Editing an antibody Fv against L-rhamnose mutarotase

The target was L-rhamnose mutarotase from Escherichia coli: MIRKAFVMQVNPDAHEEYQRRHNPIWPELEAVLKSHGAHNYAIYLDKARNLLFAMVEIESEERWNAVASTDVCQRWWKYMTDVMPANPDNSPVSSELQEVFYLP

The starting binder had a heavy chain (HC) and a light chain (LC), each numbered sequentially: VH: EVQLVESGGGLVQPGRSLRLSCTASGFIVNMYFMDWVRQAPGKGLEWVAEIKNILELGHTEYAESVKGRFTISRDDSKSIVYLQMNSLRTEDTALYYCTRGFKLKLIGYTLYGIDVWGKGTTVTVSS VL: DIQMTQSPSSVSASVGDRVTITCRASQSIDTALNWYQQKPGKAPKLLIYKASKLNSGVPSRFSGSGSGTDFTLTISSLQPEDFASYFCQQGYDYPLTFGGGTKVEME

Structure prediction before any mutation:
């Protein structure tokens, strides 16, 4: 398993809506994530700074990167653009974090 | 609405300094790379400088033509990006655009680009 | 530095014409190429990213193609609002560099 961590933003007035949309996420999106080898995917909100900290375990970089090409992921990204900053392809603006400690 | 508004341009003599400011509104700037791009009169576009986001420690990149003379900086609490231009030369005469960068992580490389442009501020360096 | 060679430098065309603009990189940049449109007196706007992907709100008459070193922007049927300058930009490595631009003007 490969561990990934990254940080995103949520719009200041969209905290509750962001959470609502993820509880639950679309069943099709859940299925795509799981079928592409994603596990233990969690997102934490820093309300004061409007930051979202995400962690996920993936089986491979190739399968993880392939999620972006799926129709359901592209529809999900477009759906989320009104609650968070996005790139031209609608993917969330994000930065990868360095792992500095892990206890299995 | 996302907007970038530049200010601080003007007419200056060679060897002098100017500081450009870029005020960002309609988005939270702290996660974005921010750039300056210039366009000399009747000419094409030239990338000048970039400052990365706070998670990349605000690291900077510069075009060789300005390295050592120009300094890009940011004050995310005010949503302002600066370009300090020292030792100005006549070839620095241009319309200077503040820009918002994007990056897409791809397999084996990252694509850097610009998705928002300001209207620009004119710098004229002339005797 | 990666040099971007753009041609032609200008095109005289009429409404309804098909316009093709090319851009060549001095080394392979995969699909790390963006296209910008600049109307007279205005700031540039992102038109195409990742060689072929249309930015939001860009009409379908615009298309981009290519990978590696050779890239093409095509306007399938020129409209009055398309008279502008067009620039390619490689986003593969620093320094970021632009092509010299192509001015599309009314015949």
């Amino acid at each position: 398993m490969i561990r990934k961590a990254f940080v995103m933003q949520v719009n200041p007035d969209a905290h509750e809506e962001y959470q609502r949309r993820h509880n639950p996420i679309w069943p099709e999106l859940e299925a795509v994530l799981k079928s592409h080898g994603a596990h233990n995917y969690a997102i934490y909100l820093d309300k004061a700074r409007n930051l979202l900290f995400a962690m996920v375990e993936i089986e491979s970089e190739e399968r993880w990167n392939a999620v972006a090409s799926t129709d359901v992921c592209q529809r999900w990204w477009k759906y989320m653009t009104d609650v968070m900053p996005a790139n031209p392809d609608n993917s969330p603006v994000s930065s990868e974090l360095q792992e500095v400690f892990y206890l299995p | 609405e996302v907007q970038l508004v530049e200010s601080g341009g003007g007419l200056v003599q060679p060897g002098r300094s100017l500081r450009l400011s870029c005020t960002a509104s309609g988005f939270i700037v702290n996660m974005y790379f921010m750039d300056w791009v210039r366009q000399a009169p009747g000419k094409g576009l030239e990338w000048v400088a970039e400052i990365k986001n706070i998670l990349e420690l605000g690291h900077t990149e510069y075009a060789e033509s300005v390295k050592g003379r120009f300094t890009i900086s940011r004050d995310d609490s005010k949503s302002i990006v600066y370009l300090q231009m020292n030792s100005l030369r006549t070839e620095d005469t241009a319309l200077y655009y503040c820009t918002r960068g994007f990056k897409l992580k791809l397999i084996g490389y990252t694509l850097y680009g610009i998705d928002v442009w300001g209207k620009g501020t004119t710098v004229t360096v002339s005797s | 530095d990666i040099q971007m060679t753009q041609s032609p430098s200008s095109v005289s065309a009429s409404v309804g014409d098909r316009v093709t603009i090319t851009c060549r990189a001095s080394q392979s940049i995969d699909t790390a190429l963006n296209w910008y449109q600049q109307k007279p007196g205005k700031a540039p706007k992102l038109l195409i990213y990742k060689a072929s992907k249309l930015n939001s709100g860009v009409p379908s008459r615009f298309s981009g193609s290519g990978s590696g070193t050779d890239f093409t922007l095509t306007i399938s049927s020129l409209q009055p609002e398309d008279f502008a300058s067009y620039f390619c930009q490689q986003g593969y490595d620093y320094p970021l560099t632009f092509g010299g631009g192509t001015k599309v003007e009314m015949e």

All structures and binding outcomes described here were predicted by computation, and none was measured.

1. Versus the starting design, the HC I28S and Y32V variant was predicted to be the weaker binder. HC Ile28 had rested against target Gln9, and HC Tyr32 against target Pro85 and Val93. Their smaller replacements in CDR-H1 only grazed target Pro12 and Gln9, respectively, and the binder shifted. Lost packing was a plausible cause, though neither edit was tested alone.

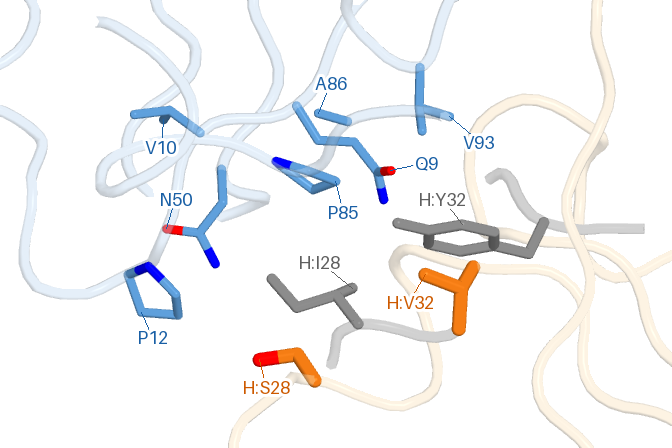
HC I28S and Y32V near target Gln9, Pro12, Pro85 and Val93, with old side chains gray, new ones orange and target residues blue. In every panel, a dashed line is a polar contact in that particular model; the discussion ignores those that don't recur across predictions.

2. The bottom line on HC N30E, Y32L and F102H was far poorer predicted binding. HC Asn30 had hydrogen-bonded to target Gln9, while the rings of HC Tyr32 and Phe102 had covered target Pro85 and Pro88. Aromatic rings often pack well against proline, but this variant could not be placed reliably on the target, so its new contacts were unknown.

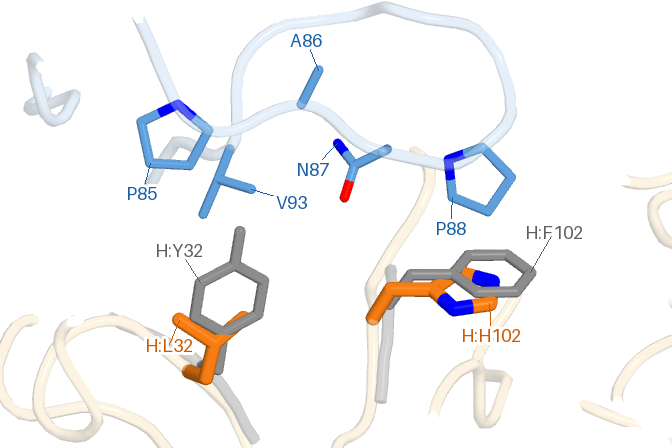
HC F102H and Y32L beside target Pro85, Pro88 and Val93.

3. My read on HC I107P was a slight gain in predicted affinity, and it became the running best. In CDR-H3, HC Ile107 had leaned on Asn65 in a target helix, whereas the proline made no lasting contact. The contacts did not explain the gain, although proline may have restrained the loop.

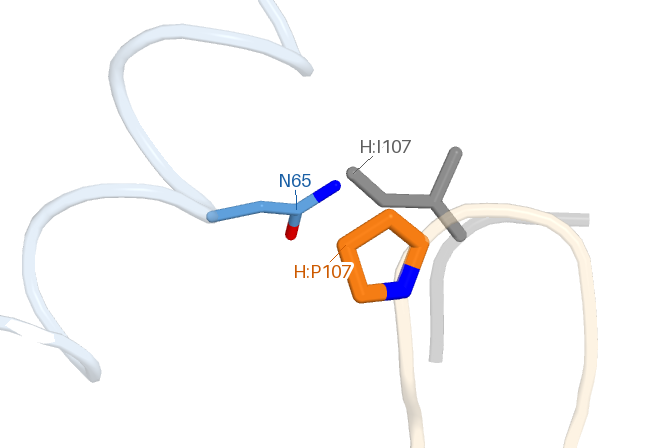
HC I107P near target Asn65.

4. With HC K103R introduced, the modelled affinity rose, and the edit was kept. The CDR-H3 lysine had only brushed target Asn87 and Ser94. HC Arg103 hydrogen-bonded through its backbone to target Asn87 and through its side chain to the backbone of target Ser94. This suggested a closer fit between the two loops, partly through main-chain atoms that any residue could supply.

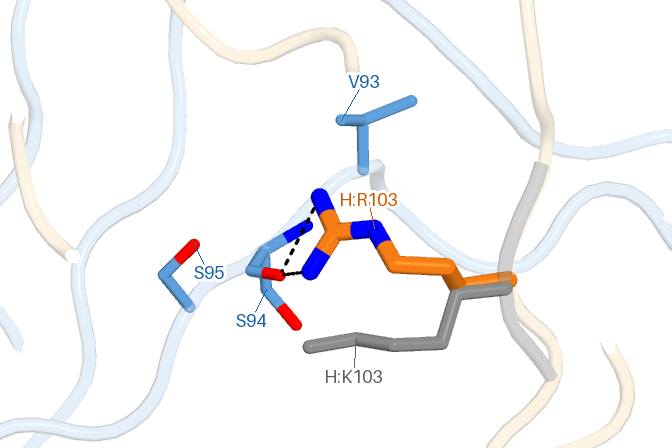
HC K103R alongside target Val93, Ser94 and Ser95.

5. Versus the running best, the LC Y49V variant was computed to be a far weaker binder. LC Tyr49, a framework residue, had lain against target Pro88 and Asp89 and hydrogen-bonded to the backbone of that proline. Valine retained only the packing with the proline. The short, branched side chain probably lacked the reach to cover both residues, and new contacts elsewhere did not compensate.

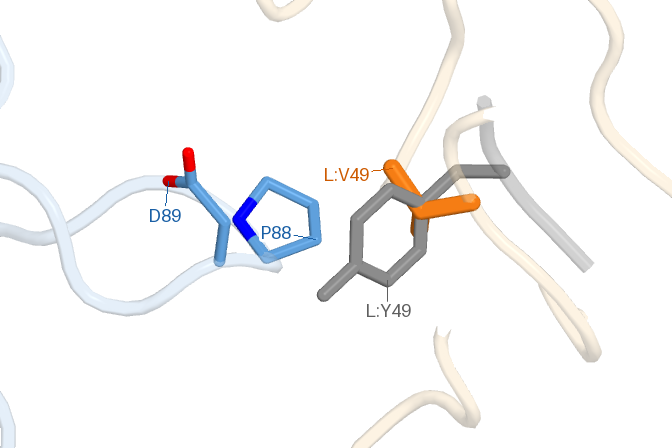
LC Y49V next to target Pro88 and Asp89.

6. For HC K105H with LC T31I, the bottom line was improved predicted binding, and both were carried forward. In CDR-H3, HC Lys105 had formed a salt bridge with target Glu96; histidine instead hydrogen-bonded to the backbone and side chain of target Ser94. LC position 31, in CDR-L1, had no stable contact before or after. The histidine was therefore the likelier contributor, but the pair was never separated.

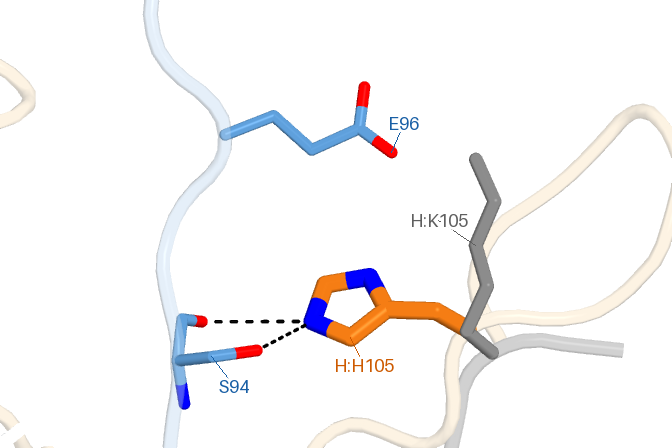
HC K105H with target Ser94 and Glu96.

7. I read LC Y49H as probably no real difference in modelled affinity, so tyrosine stayed. Histidine covered target Pro88 and Asp89 as tyrosine had, and LC Lys50 gained a salt bridge to that aspartate. Unlike valine, the smaller ring apparently had enough reach.

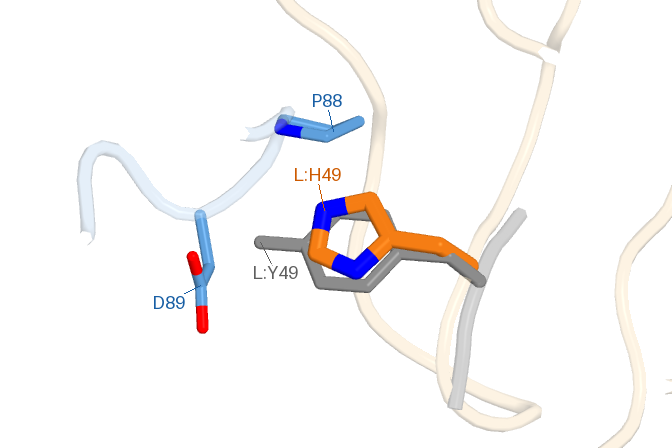
LC Y49H beside target Pro88 and Asp89.

8. With HC I28T and L104Q introduced, the predicted affinity fell sharply. HC Ile28 had contacted target Gln9 and Pro12, and HC Leu104, in CDR-H3, had sat against target Asn87. No dependable bound arrangement emerged for the variant. Making both hydrophobic side chains polar may have loosened both loops, but the loss could not be assigned to either edit.

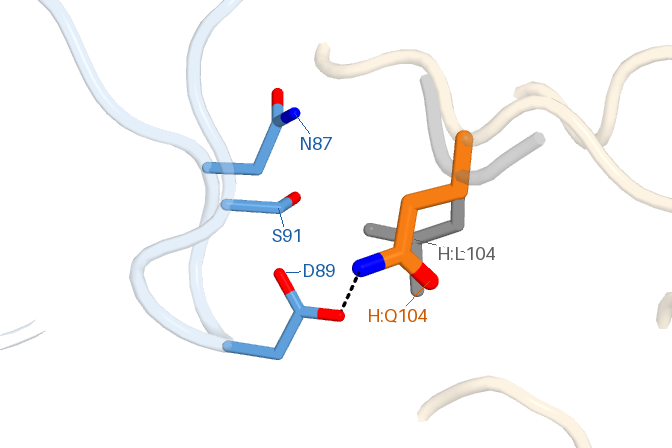
HC L104Q near target Asn87, Asp89 and Ser91.

9. Versus the running best, the HC I54Q, R103K and T110S variant was predicted to be a slightly stronger binder, and it took over. In CDR-H2, HC Ile54 had made no persistent contact, whereas glutamine packed against target Gln9 and hydrogen-bonded to it, as paired amides readily do. The restored HC Lys103 gave up arginine's bonds to target Ser94 and Ser95 but kept the backbone bond to target Asn87. HC position 110 remained without a steady partner. Elsewhere, HC Met31 gained a backbone bond to target Gln9, so gains around that residue may have offset the losses.

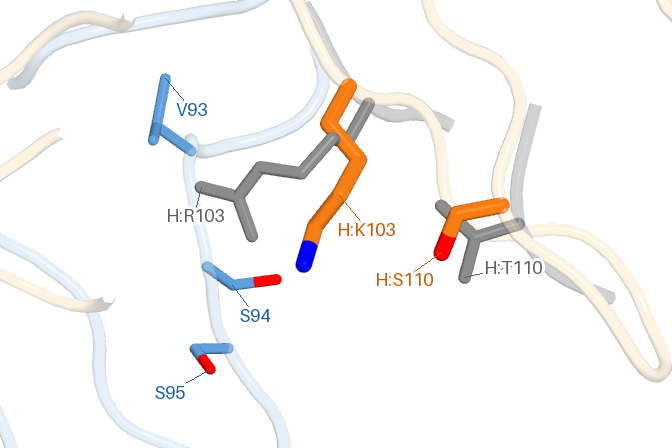
HC R103K and T110S with target Val93, Ser94 and Ser95.

10. The bottom line on HC Q54Y and L55M was poorer expected binding. Tyrosine left target Gln9 and settled against target Arg49 and Leu51. Methionine preserved most of leucine's contacts, along target Val7 to Gln9 and at Val93 and Ser94, but lost target Ser95. Either loss, or the added bulk in CDR-H2, could have been responsible.

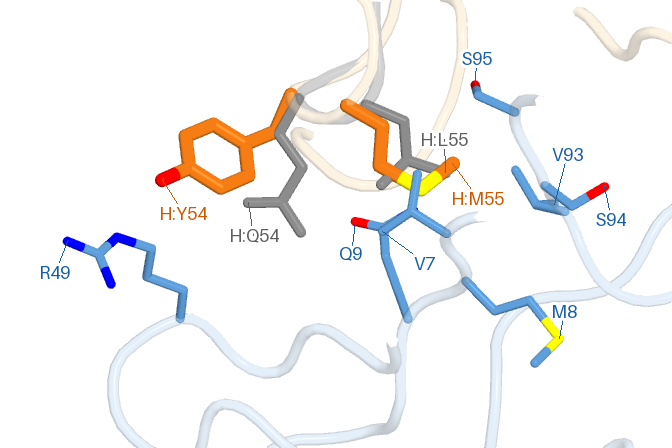
HC L55M and Q54Y among target Val7, Gln9, Arg49 and Ser95.

11. My read on HC Y32F, Q54S and K103T was probably no real change in predicted affinity, and the running best stood. Phenylalanine still met target Pro85, and threonine kept the backbone bond to target Asn87. Serine lost glutamine's hydrogen bond and scarcely reached target Gln9. Unless the edits offset one another, that bond, the tyrosine hydroxyl and the lysine charge were all dispensable.

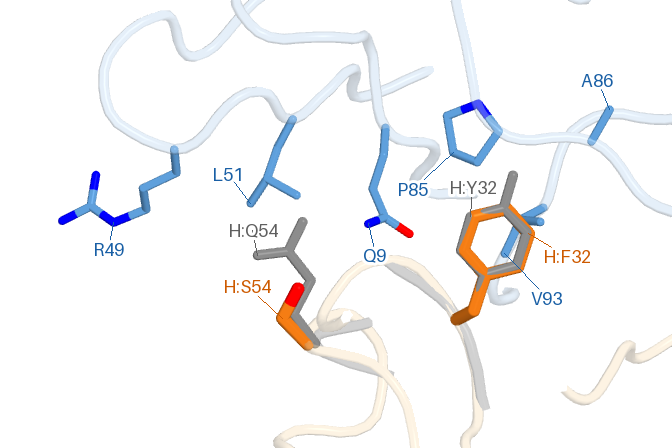
HC Y32F and Q54S near target Gln9, Leu51, Pro85 and Val93.

12. With HC L55S and LC Y49M introduced, the computed affinity rose slightly, and both edits were kept. Serine gave up most of leucine's broad packing but stayed against target Val7 and hydrogen-bonded to target Ser95. Methionine covered target Pro88 and Asp89 without a ring. HC Gln54 also gained contact with target Leu51, and HC Glu56 with target Ser95, perhaps because their smaller neighbor let CDR-H2 settle closer. Neither edit could be credited alone.

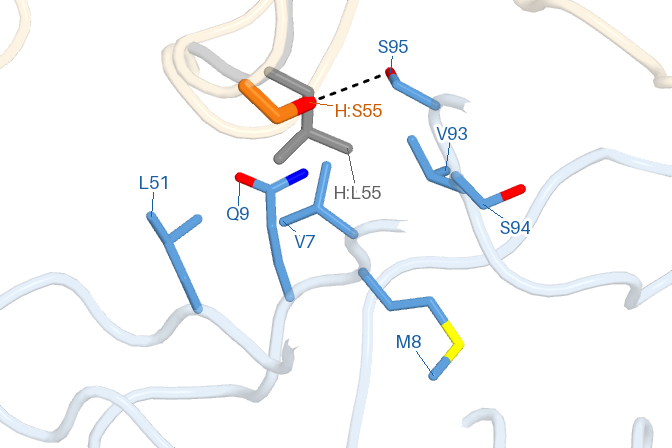
HC L55S beside target Val7, Gln9 and Ser95.

13. Versus the running best, the LC M49H variant was predicted to be a slightly weaker binder. Both side chains lay against target Pro88 and Asp89, so local contacts did not explain the difference. On the other chain, HC Gln54 lost its hydrogen bond to target Gln9, possibly reflecting a small rearrangement.

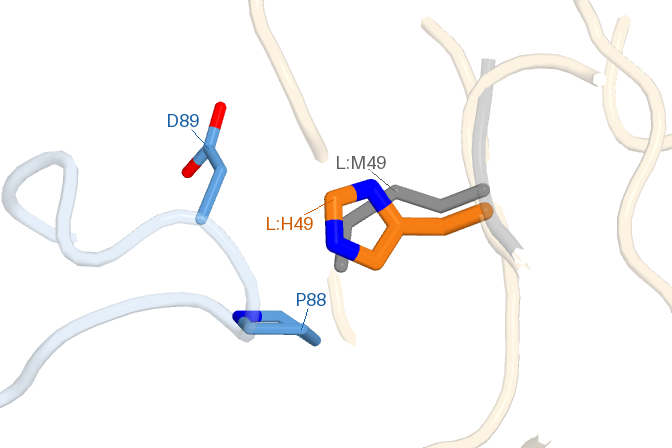
LC M49H with target Pro88 and Asp89.

14. For HC E56R with H105T, the bottom line was much poorer modelled binding. In CDR-H2, arginine still touched target Ser95 but lacked glutamate's hydrogen bond to it. Threonine lost histidine's bonds and packing with target Ser94, only skimming that residue and target Glu96. HC Gln54 also lost contacts. The charge reversal, the shorter side chain or both may have unsettled this region.

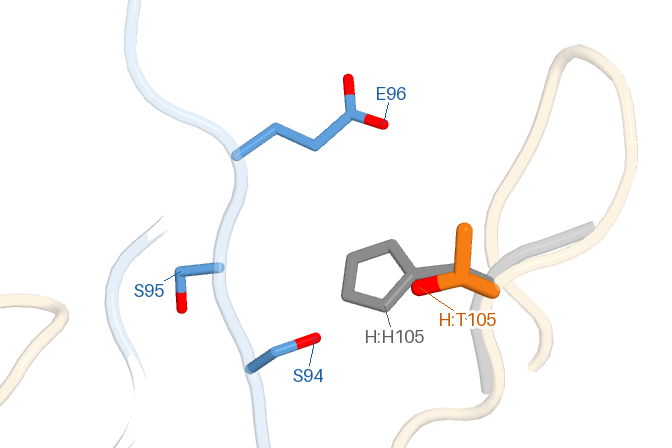
HC H105T near target Ser94, Ser95 and Glu96.

15. I read HC H105Q as probably no real difference in predicted affinity, and histidine stayed. Glutamine exchanged the bonds to target Ser94 for packing against target Glu96, and HC Ser55 lost its bond to target Ser95. Those hydrogen bonds therefore seemed replaceable when the side chain still reached the loop.

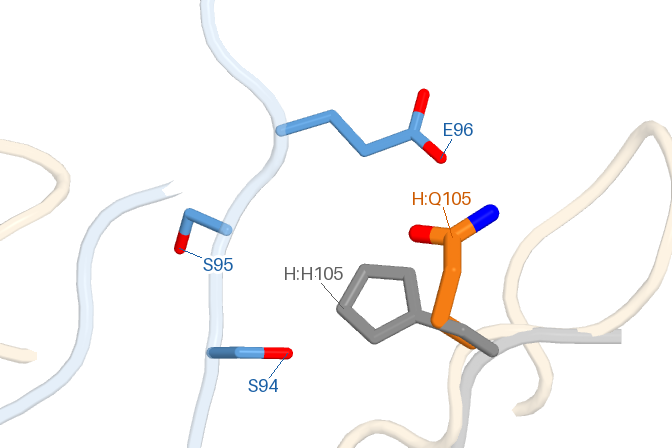
HC H105Q near target Ser94, Ser95 and Glu96.

The best design overall was variant 12, which had a confidently modelled interface and was predicted to bind far better than the start. It carried HC I54Q, L55S, K105H, I107P and T110S with LC T31I and Y49M, while HC position 103 had returned to lysine.

Its sequence was: VH: EVQLVESGGGLVQPGRSLRLSCTASGFIVNMYFMDWVRQAPGKGLEWVAEIKNQSELGHTEYAESVKGRFTISRDDSKSIVYLQMNSLRTEDTALYYCTRGFKLHLPGYSLYGIDVWGKGTTVTVSS VL: DIQMTQSPSSVSASVGDRVTITCRASQSIDIALNWYQQKPGKAPKLLIMKASKLNSGVPSRFSGSGSGTDFTLTISSLQPEDFASYFCQQGYDYPLTFGGGTKVEME

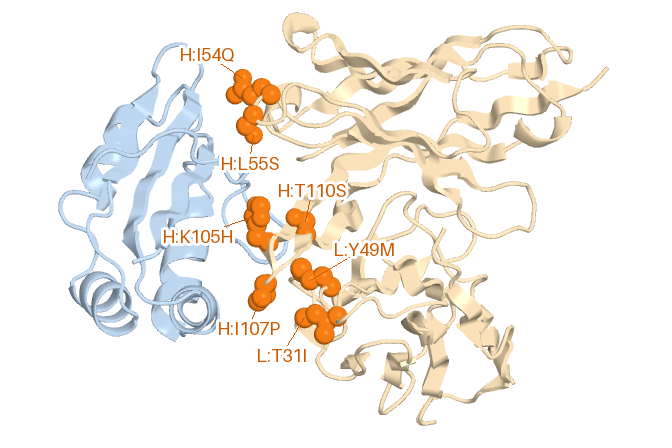
The final complex, with the target pale blue, the binder pale orange and side chains that differ from the start as orange spheres.

The predictions favored a binder that engaged both the target strand around Gln9 and the target loop from Pro85 to Glu96. The clearest preference was at LC position 49, for a side chain long enough to cover target Pro88 and Asp89: methionine, tyrosine or histidine, but not valine. Combined edits suggested, less directly, keeping an aromatic ring at HC position 32 against target Pro85, and hydrophobic residues at HC positions 28, 102 and 104 against target Pro12, Pro88 and Asn87, respectively.

At HC position 103, arginine helped as a single edit, but lysine and threonine later made the same backbone bond to target Asn87. The predictions favored histidine or glutamine at HC position 105 and, slightly, proline at 107. In CDR-H2 they leaned toward polar residues, with HC Gln54 facing target Gln9 and HC Ser55 and Glu56 facing target Ser95. The HC combinations they disfavored included shrinking positions 28 and 32, making 28 and 104 polar, placing tyrosine and methionine at 54 and 55, and pairing a positive charge at 56 with a short side chain at 105.